# Fitting a helical minibinder to a fern Bet v I family protein

This site asks a binder to cover aromatic and aliphatic side chains while accommodating the histidines and carboxylates scattered among them. Burying the nonpolar groups is generally favorable, whereas stripping water from the polar ones is costly unless they find new partners. The target is a Bet v I/Major latex protein domain-containing protein from *Adiantum capillus-veneris*.

Target sequence: MKRVDHDVPTAHPVEEVWRVWIKNFQASLPRIVPEHYSSIDYLDGPPLAPGGIFLVKYNTASFPHFDSITARWDVIDHDKYCFKVAILEGGHLGEHSSVKNLSYSAQLVPGPEPNTCITKWTFEYDESIDHDFYEFIKEEMSIFGAAIESHMWSSRSST

The 88-residue minibinder engages it through its second and third helices.

Starting binder: MSRSDIYKVKAEEIKPELRKRFKYLRYMIDFIQFNLRFVALLEEDMKDATDDRMQRFKRRLKRLRERLERRLDKYEDELIELVEENKQ

Predicted complex (target, then binder):
């Protein structure tokens, strides 16, 4: 079992980052990052609660290697601003990467400056021989964080 | 072999024992190029930003792009080496 930690800063408060990203998870990601996500659908169990299973469909016109992933909320705590998602099928579990038992955990905490946030990611997986996977996943989350922050700057003047 | 020439090579042209690694390198390159296009869109969205915190965000975007560019070079070099090994 490999464990990789990665901190991603966002120049917005914890509560706002959680609201934009997590509280509206199904609607937000395809709107924020349409180049990557085409839809998110709840499949089974409670939405936005532990045990809920969801399907993320990627924009295959932009990145044809991923079709979809199926994932489950193992932990989601709207009061503590943390979650754990287990990847059940698809995405990085495919033949392109020899990764197994992949999970993403995040804890949002206040950053060092007022009105800032740090997303403290932890990635857990059974390592294949793929030495570059941990750098790849860190970069993916940095880009994801950048997309969220760009969206939040664009929407600052909305009421 | 030029970097542009490596993109013309098909998996079917690669020896079976190298083919899995070839497909992996192409996957990594395609993902990095997709992400570079996405970062470019974010940079364009922020081109007129003057706020100090927005300026710091733009600098983070630039560092992210530069890291992706270095990784692209690395994987392109590895792919060139694989294609040259395939010819032997």
């Amino acid at each position: 079992m490999k464990r990789v930690d990665h901190d991603v800063p966002t120049a917005h408060p914890v509560e706002e980052v959680w609201r934009v990203w997590i509280k509206n998870f199904q609607a937000s990601l395809p709107r924020i990052v349409p180049e990557h996500y085409s839809s998110i659908d709840y499949l089974d169990g409670p939405p936005l609660a532990p045990g809920g299973i969801f399907l993320v469909k990627y924009n295959t016109a932009s990145f044809p290697h991923f079709d979809s992933i199926t994932a489950r909320w193992d932990v989601i705590d709207h009061d503590k601003y943390c979650f754990k998602v287990a990847i059940l099928e698809g995405g990085h579990l495919g033949e392109h990467s020899s990764v197994k038992n992949l999970s993403y955990s995040a804890q949002l905490v206040p950053g060092p400056e007022p009105n800032t946030c740090i997303t403290k990611w932890t990635f857990e997986y059974d390592e294949s021989i793929d030495h570059d996977f941990y750098e790849f996943i860190k970069e993916e989350m940095s880009i994801f964080g950048a997309a969220i922050e760009s969206h939040m700057w664009s929407s600052r003047s909305s009421t | 072999m030029s970097r542009s020439d490596i993109y013309k090579v098909k998996a079917e042209e690669i020896k079976p024992e190298l083919r899995k690694r070839f497909k992996y390198l192409r996957y990594m390159i395609d993902f990095i190029q997709f992400n570079l296009r996405f970062v470019a869109l974010l940079e364009e969205d922020m081109k007129d930003a003057t706020d100090d915190r927005m300026q710091r965000f733009k600098r983070r975007l630039k560092r992210l792009r530069e890291r992706l560019e270095r990784r692209l070079d690395k994987y392109e070099d590895e792919l060139i080496e694989l294609v040259e090994e395939n010819k032997q």

Structures and outcomes alike are computed here, and none comes from an assay. Each round alters the parent sequence, the best design so far, and is compared with it. Substituted residues always belong to the binder, and their contact partners to the target.

## Round 1: F31Y, L41I, R53S

In helix 2, F31 lies against target F63, F136 and E140, and L41 against E35; in helix 3, R53 touches W153. These substitutions do not appreciably alter predicted affinity, and the parent sequence stays. All three new residues keep the old partners, and the tyrosine hydroxyl finds no hydrogen bond, which may explain the indifference.

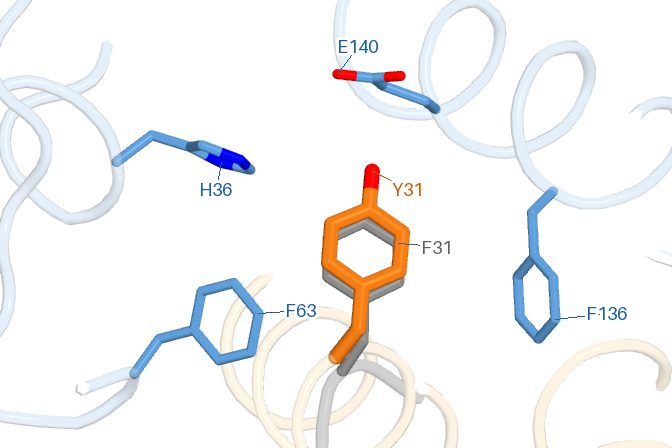
F31Y, with the old side chain gray, the new one orange, and target H36, F63, F136 and E140 blue. Each close-up shows one of several predicted models, with close polar atoms joined by dashes; the discussion ignores those that don't recur across predictions.

## Round 2: F31Y, L42M, R67Q

F31Y returns with substitutions at L42, which touches target A146 and A147, and R67, which forms a salt bridge with E139. The combination is a predicted improvement and becomes the parent sequence. This time Y31 hydrogen-bonds to E140, while M42 extends to S150 and Q67 hydrogen-bonds to E139. A satisfied hydroxyl and methionine's longer reach may both help, although F31Y brought no gain in its earlier company.

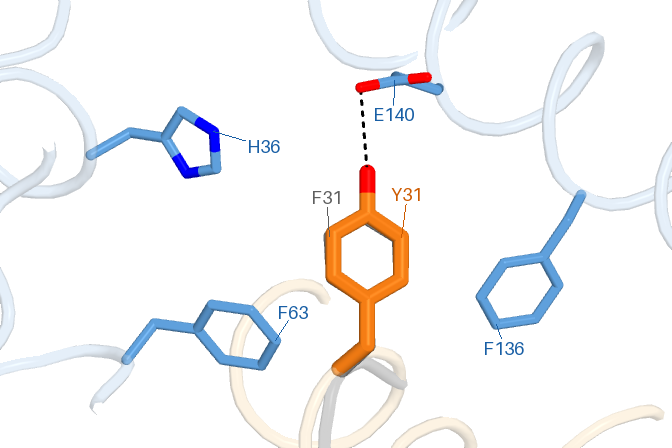
F31Y beside target H36, F63, F136 and E140.

## Round 3: D45Q

Binder D45 only grazes target S150 and S154. The D45Q variant is expected to bind about as well and is not kept. Glutamine gains a hydrogen bond to S150, but at the rim this probably just replaces one to water.

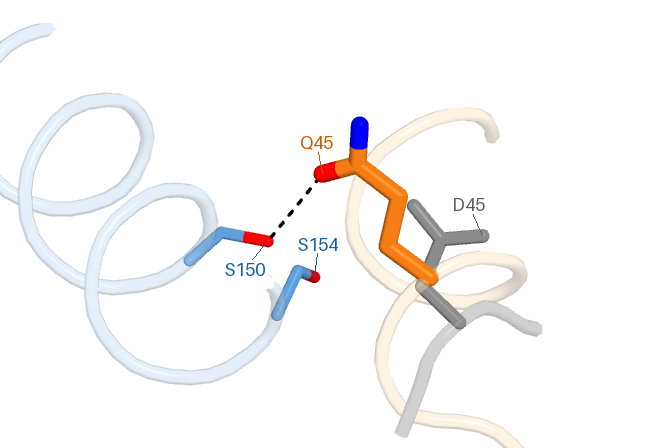
D45Q near target S150 and S154.

## Round 4: R53L, L64A, E78Q

Along helix 3, R53 touches target A11 and W153, L64 meets S142, and E78 sits near the like-charged D132. These substitutions greatly weaken predicted affinity and are discarded. The binder shifts, L53 lacks the W153 contact, A64 scarcely reaches the target, and Q78 has no stable partner. Lost packing plausibly outweighs any relief of repulsion, but no single cause is isolated.

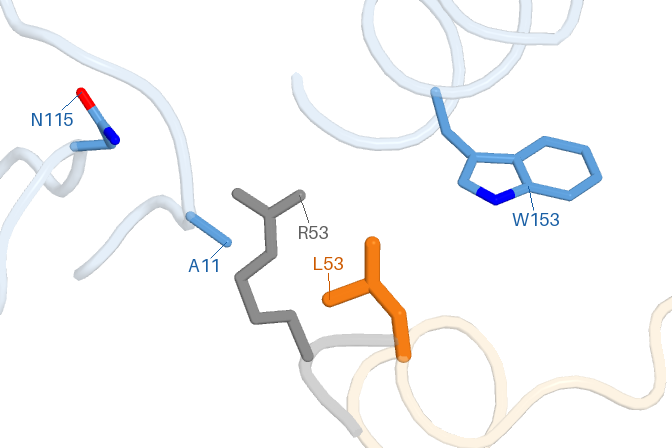
R53L with target A11, N115 and W153.

## Round 5: Y31V, R53P, L64F

Binder Y31 contacts target F63 and F136 and bonds to E140; R53 meets A11 and W153, and L64 meets S142. Applied to the parent sequence, this set is predicted to disfavor binding. V31 touches F66 and F136 but loses F63 and the hydrogen bond, although F64 adds I143 and A146. The smaller residue at 31 may be responsible, as may proline straining helix 3.

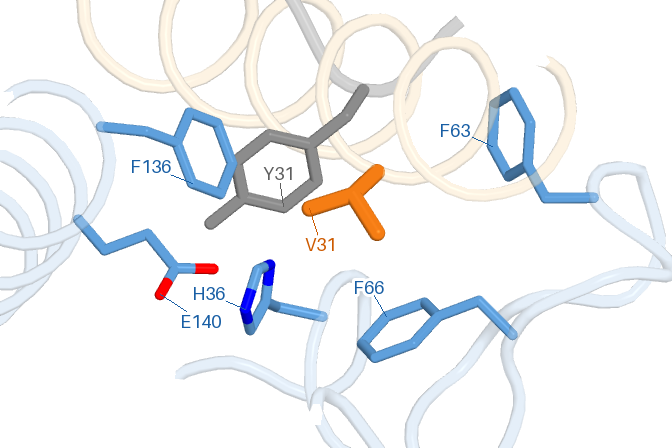
Y31V among target F63, F66, F136 and E140.

## Round 6: R60Q

Binder R60, in helix 3, rests against target P9. R60Q leaves modelled binding essentially as it is, and the parent sequence stands. Glutamine makes no lasting contact, suggesting that the arginine contributes little.

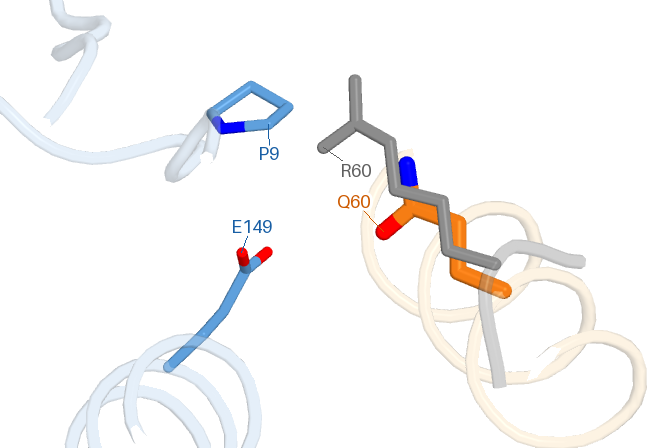
R60Q near target P9 and E149.

## Round 7: Y27Q, M42S, D45Q

Binder Y27 nestles among target F63, H65, F66 and H96, M42 covers A146, A147 and S150, and D45 lies at the rim. The substitutions decrease predicted affinity. Q27 retains only H65, while S42 and Q45 both hydrogen-bond to S150. Since D45Q alone is neutral, the likely cost is lost packing at 27, 42 or both, which the new polar bonds do not repay.

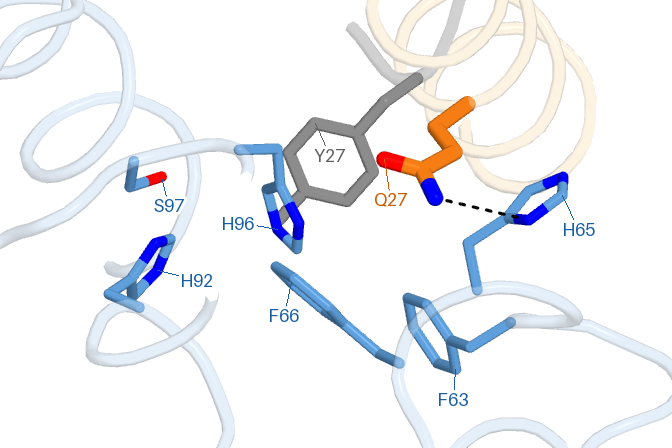
Y27Q among target F63, H65, F66 and H96.

## Round 8: Y24W, F38I, M42F

Binder Y24 touches target H96 and S97 and bonds to D130; F38 contacts V33, E35, I143 and A147; M42 spans A146, A147 and S150. The predicted result is a wash, and nothing is kept. W24 retains only S97 and I38 only E35, while F42 preserves methionine's partners. New hydrogen bonds from binder D45 and Y75 may offset the losses.

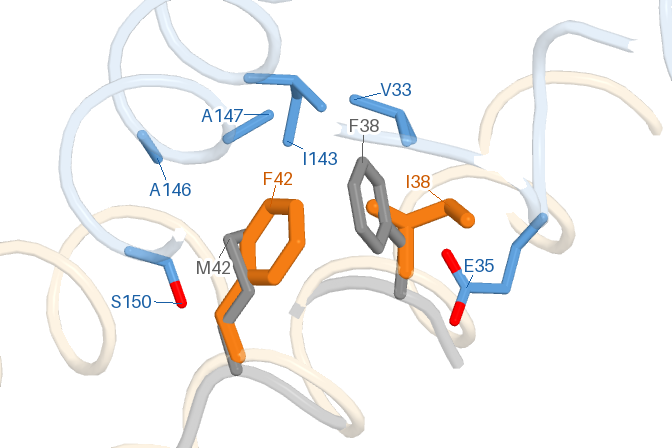
M42F and F38I with target V33, E35, I143, A146, A147 and S150.

## Round 9: R71S

Binder R71 lies against target E135 and forms a salt bridge with E139. The R71S variant is predicted to bind better and becomes the parent sequence. Serine hydrogen-bonds to E139, and binder K74 gains contact with D132. A short side chain may let helix 3 settle more comfortably, without the cost of immobilizing an arginine.

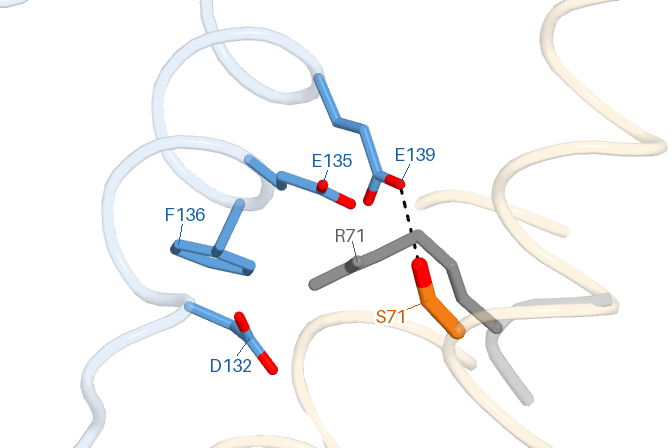
R71S beside target D132, E135, F136 and E139.

## Round 10: M28L, F38M, F57I

Binder M28 touches target F136; F38 meets V33, H36, I143 and A147; F57 covers A146, E149, S150 and W153. Together these substitutions sharply weaken predicted affinity. The variant cannot be placed reliably on the target, so no contacts explain the loss. All three positions remain hydrophobic, suggesting that shape also matters.

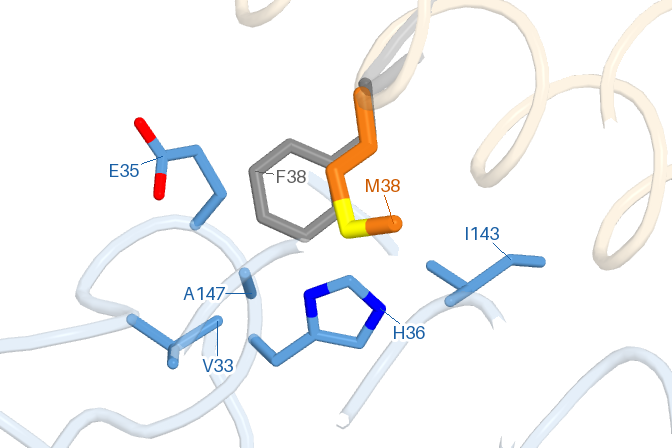
F38M, laid onto the parent sequence's pose, with target V33, H36, I143 and A147.

## Round 11: Y24F, F57L, L64F

Binder Y24 bonds to target D130, F57 stretches from A146 to W153, and L64 touches S142 and I143. In the model, this set disfavors binding. F24 loses the hydrogen bond and meets H96, I129 and H131, L57 keeps only A146 and E149, and F64 gains no partners. The cause is unresolved, particularly as round 8 tolerates losing the same bond.

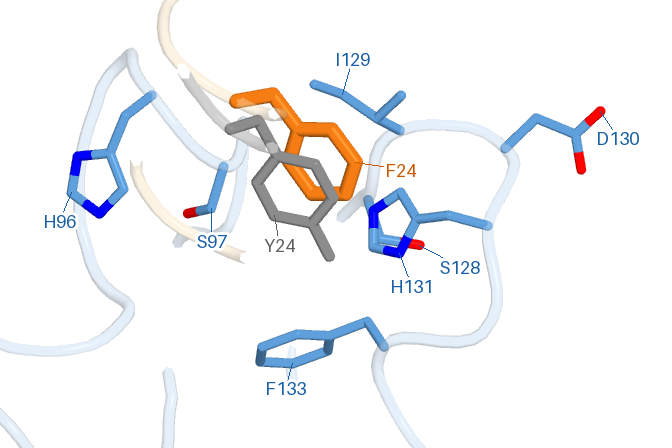
Y24F with target H96, S97, I129, D130 and H131.

## Round 12: D45N, R56M, F57M

Binder D45 skims target S150, R56 forms a salt bridge with E113, and F57 contacts A146, E149, S150 and W153. These substitutions strengthen predicted binding and are carried forward. Locally, contacts dwindle: N45 only brushes V33 and E35, M56 has no steady partner, and M57 keeps just A146. However, the binder shifts, bringing its Y24 to target H131, Y27 to S97 and M28 to F133. The gain may come from this reseating of helix 2, which cannot be assigned to one substitution.

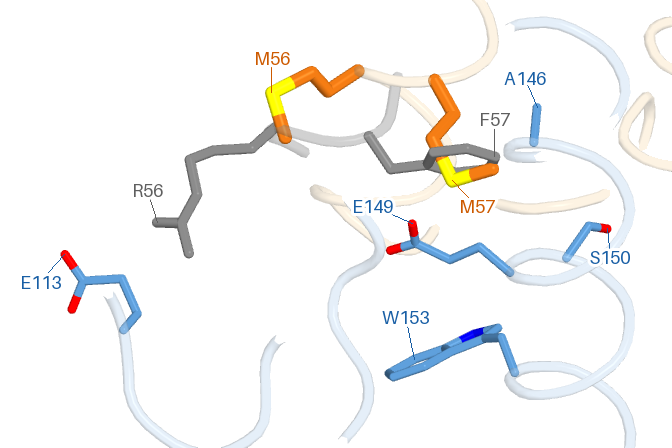
F57M and R56M with target E113, A146, E149, S150 and W153.

## Round 13: M28Q, Y31G, D51E

Binder M28 now touches target F133 and F136, and loop residue D51 meets W153. Y31 sits among F66, H92, F136 and I137, bonding to E140 and the F136 backbone. The substitutions greatly decrease predicted affinity. No dependable complex emerges to inspect, but glycine removes the ring and tends to destabilize helices, while glutamine is a poor match for two phenylalanines.

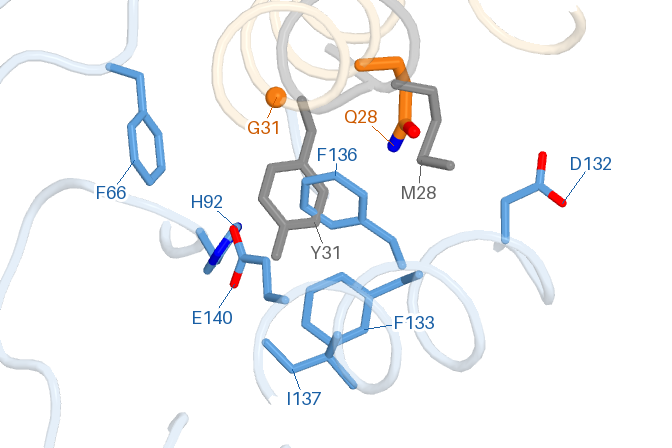
Y31G and M28Q with target F66, H92, F133, F136 and E140.

## Round 14: F34V, N35H, R37Q

Binder F34 contacts target H36, Y58, T60, F63 and F66. N35 bonds to the backbone of F136, and R37 to that of E35 and N59. This set is a large predicted setback. V34 keeps only F63 and F66, H35 moves to I143, and Q37 hardly reaches F63. Reduced packing and lost backbone bonds are both plausible causes.

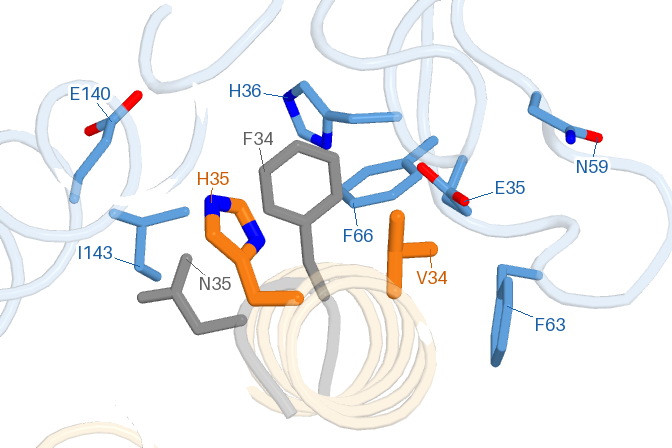
F34V and N35H among target H36, F63, F66, E140 and I143.

## Round 15: Y31N

Here Y31 alone changes, with its contacts to target F66, H92, F136, I137 and E140. The Y31N variant is expected to be far less able to bind. Asparagine touches only F63 and F136 and makes neither of tyrosine's hydrogen bonds. Polarity is apparently insufficient without a ring to fill the space and position the donor.

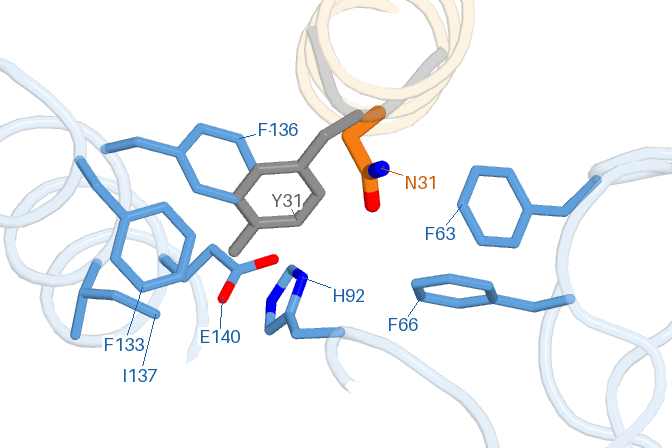
Y31N among target F63, F66, H92, F136, I137 and E140.

## Round 16: D30S, R37Y, L68M

Binder D30 touches target P64, R37 lies on T60 and F63 while bonding to nearby backbone, and L68 meets F136 and E139. The substitutions leave predicted affinity about level and are not retained. S30 bonds to the P64 backbone and adds F66, Y37 keeps the packing without the bonds, and M68 keeps only E139. Either gains and losses cancel, or arginine's bonds matter little.

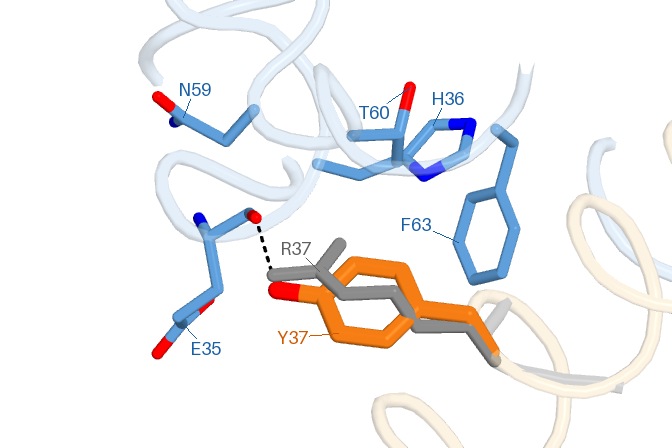
R37Y beside target E35, N59, T60 and F63.

## Round 17: F34Q

Binder F34, surrounded by target H36, Y58, T60, F63 and F66, now changes alone. F34Q is computed to disfavor binding strongly. Glutamine loses Y58 and T60, and binder R37 loses its backbone bonds. The ring probably both fills this aromatic recess and steadies its neighbors.

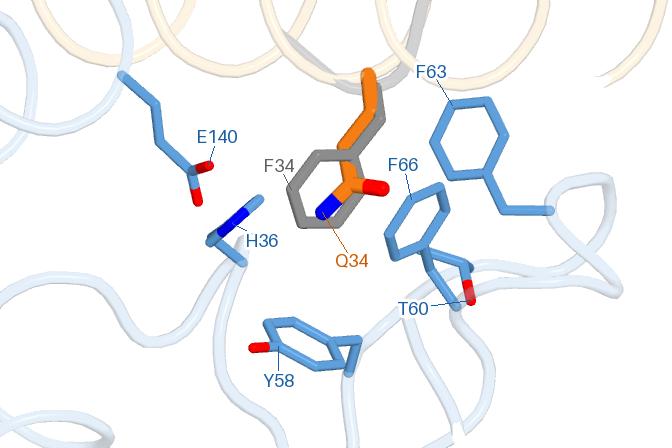
F34Q among target H36, Y58, T60, F63 and F66.

## Round 18: D30Y, Y31W, L41Y

Binder D30 touches target P64, Y31 bonds to F136 and E140, and L41 meets E35 and H36. Enlarging all three greatly weakens predicted binding. W31 reaches Y58, F63, F66, H92 and F136 but loses both hydrogen bonds; Y30 moves to F63 and H65, and Y41 keeps only E35. Lost bonding or crowding may be responsible, though tryptophan is not tested alone.

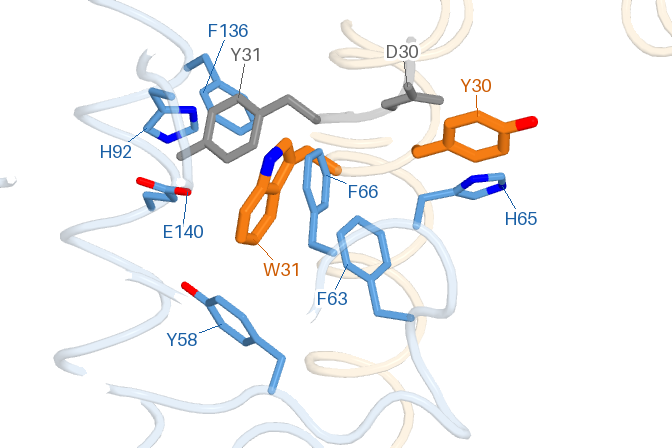
Y31W and D30Y with target Y58, F63, H65, F66, H92 and F136.

## What the target asks of a binder

The best design is that of round 12, predicted to bind far better than the start. It carries F31Y, L42M, D45N, R56M, F57M, R67Q and R71S.

Final binder: MSRSDIYKVKAEEIKPELRKRFKYLRYMIDYIQFNLRFVALMEENMKDATDDRMQMMKRRLKRLREQLERSLDKYEDELIELVEENKQ

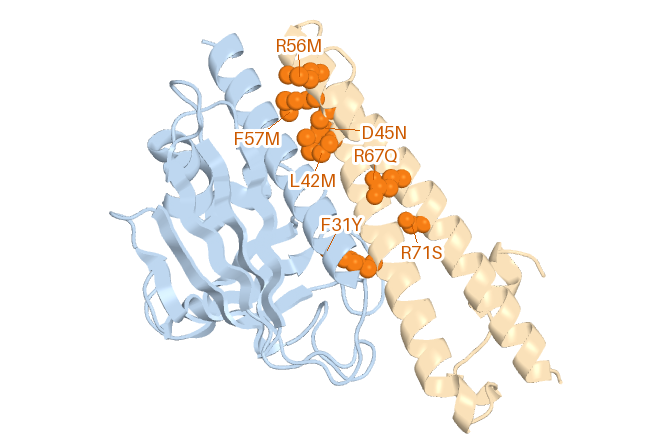
The final complex, with the target pale blue, the binder pale orange, and side chains that differ from the start as orange spheres.

The predictions favor an aromatic face on binder helix 2. The clearest evidence is for tyrosine at 31, which packs among target F66, H92 and F136 while bonding to E140, and phenylalanine at 34, against Y58, F63 and F66. Grouped substitutions give weaker support to binder Y27 in the histidine-rich loops, M28 on target F133 and F136, and F38 and M42 around V33 and I143.

On binder helix 3, the predictions favor serine over arginine at 71 and accommodate glutamine at 67 and methionine at 56 and 57. Each accepted round gives up a salt bridge, so the target's acidic residues do not appear to demand positive partners. Extra hydrogen bonding from binder position 45 offers little.

The predictions argue against small or amide side chains at 31 and 34. More tentatively, they disfavor adding bulk at 30, 31 and 41 together, or replacing L64 with alanine or phenylalanine.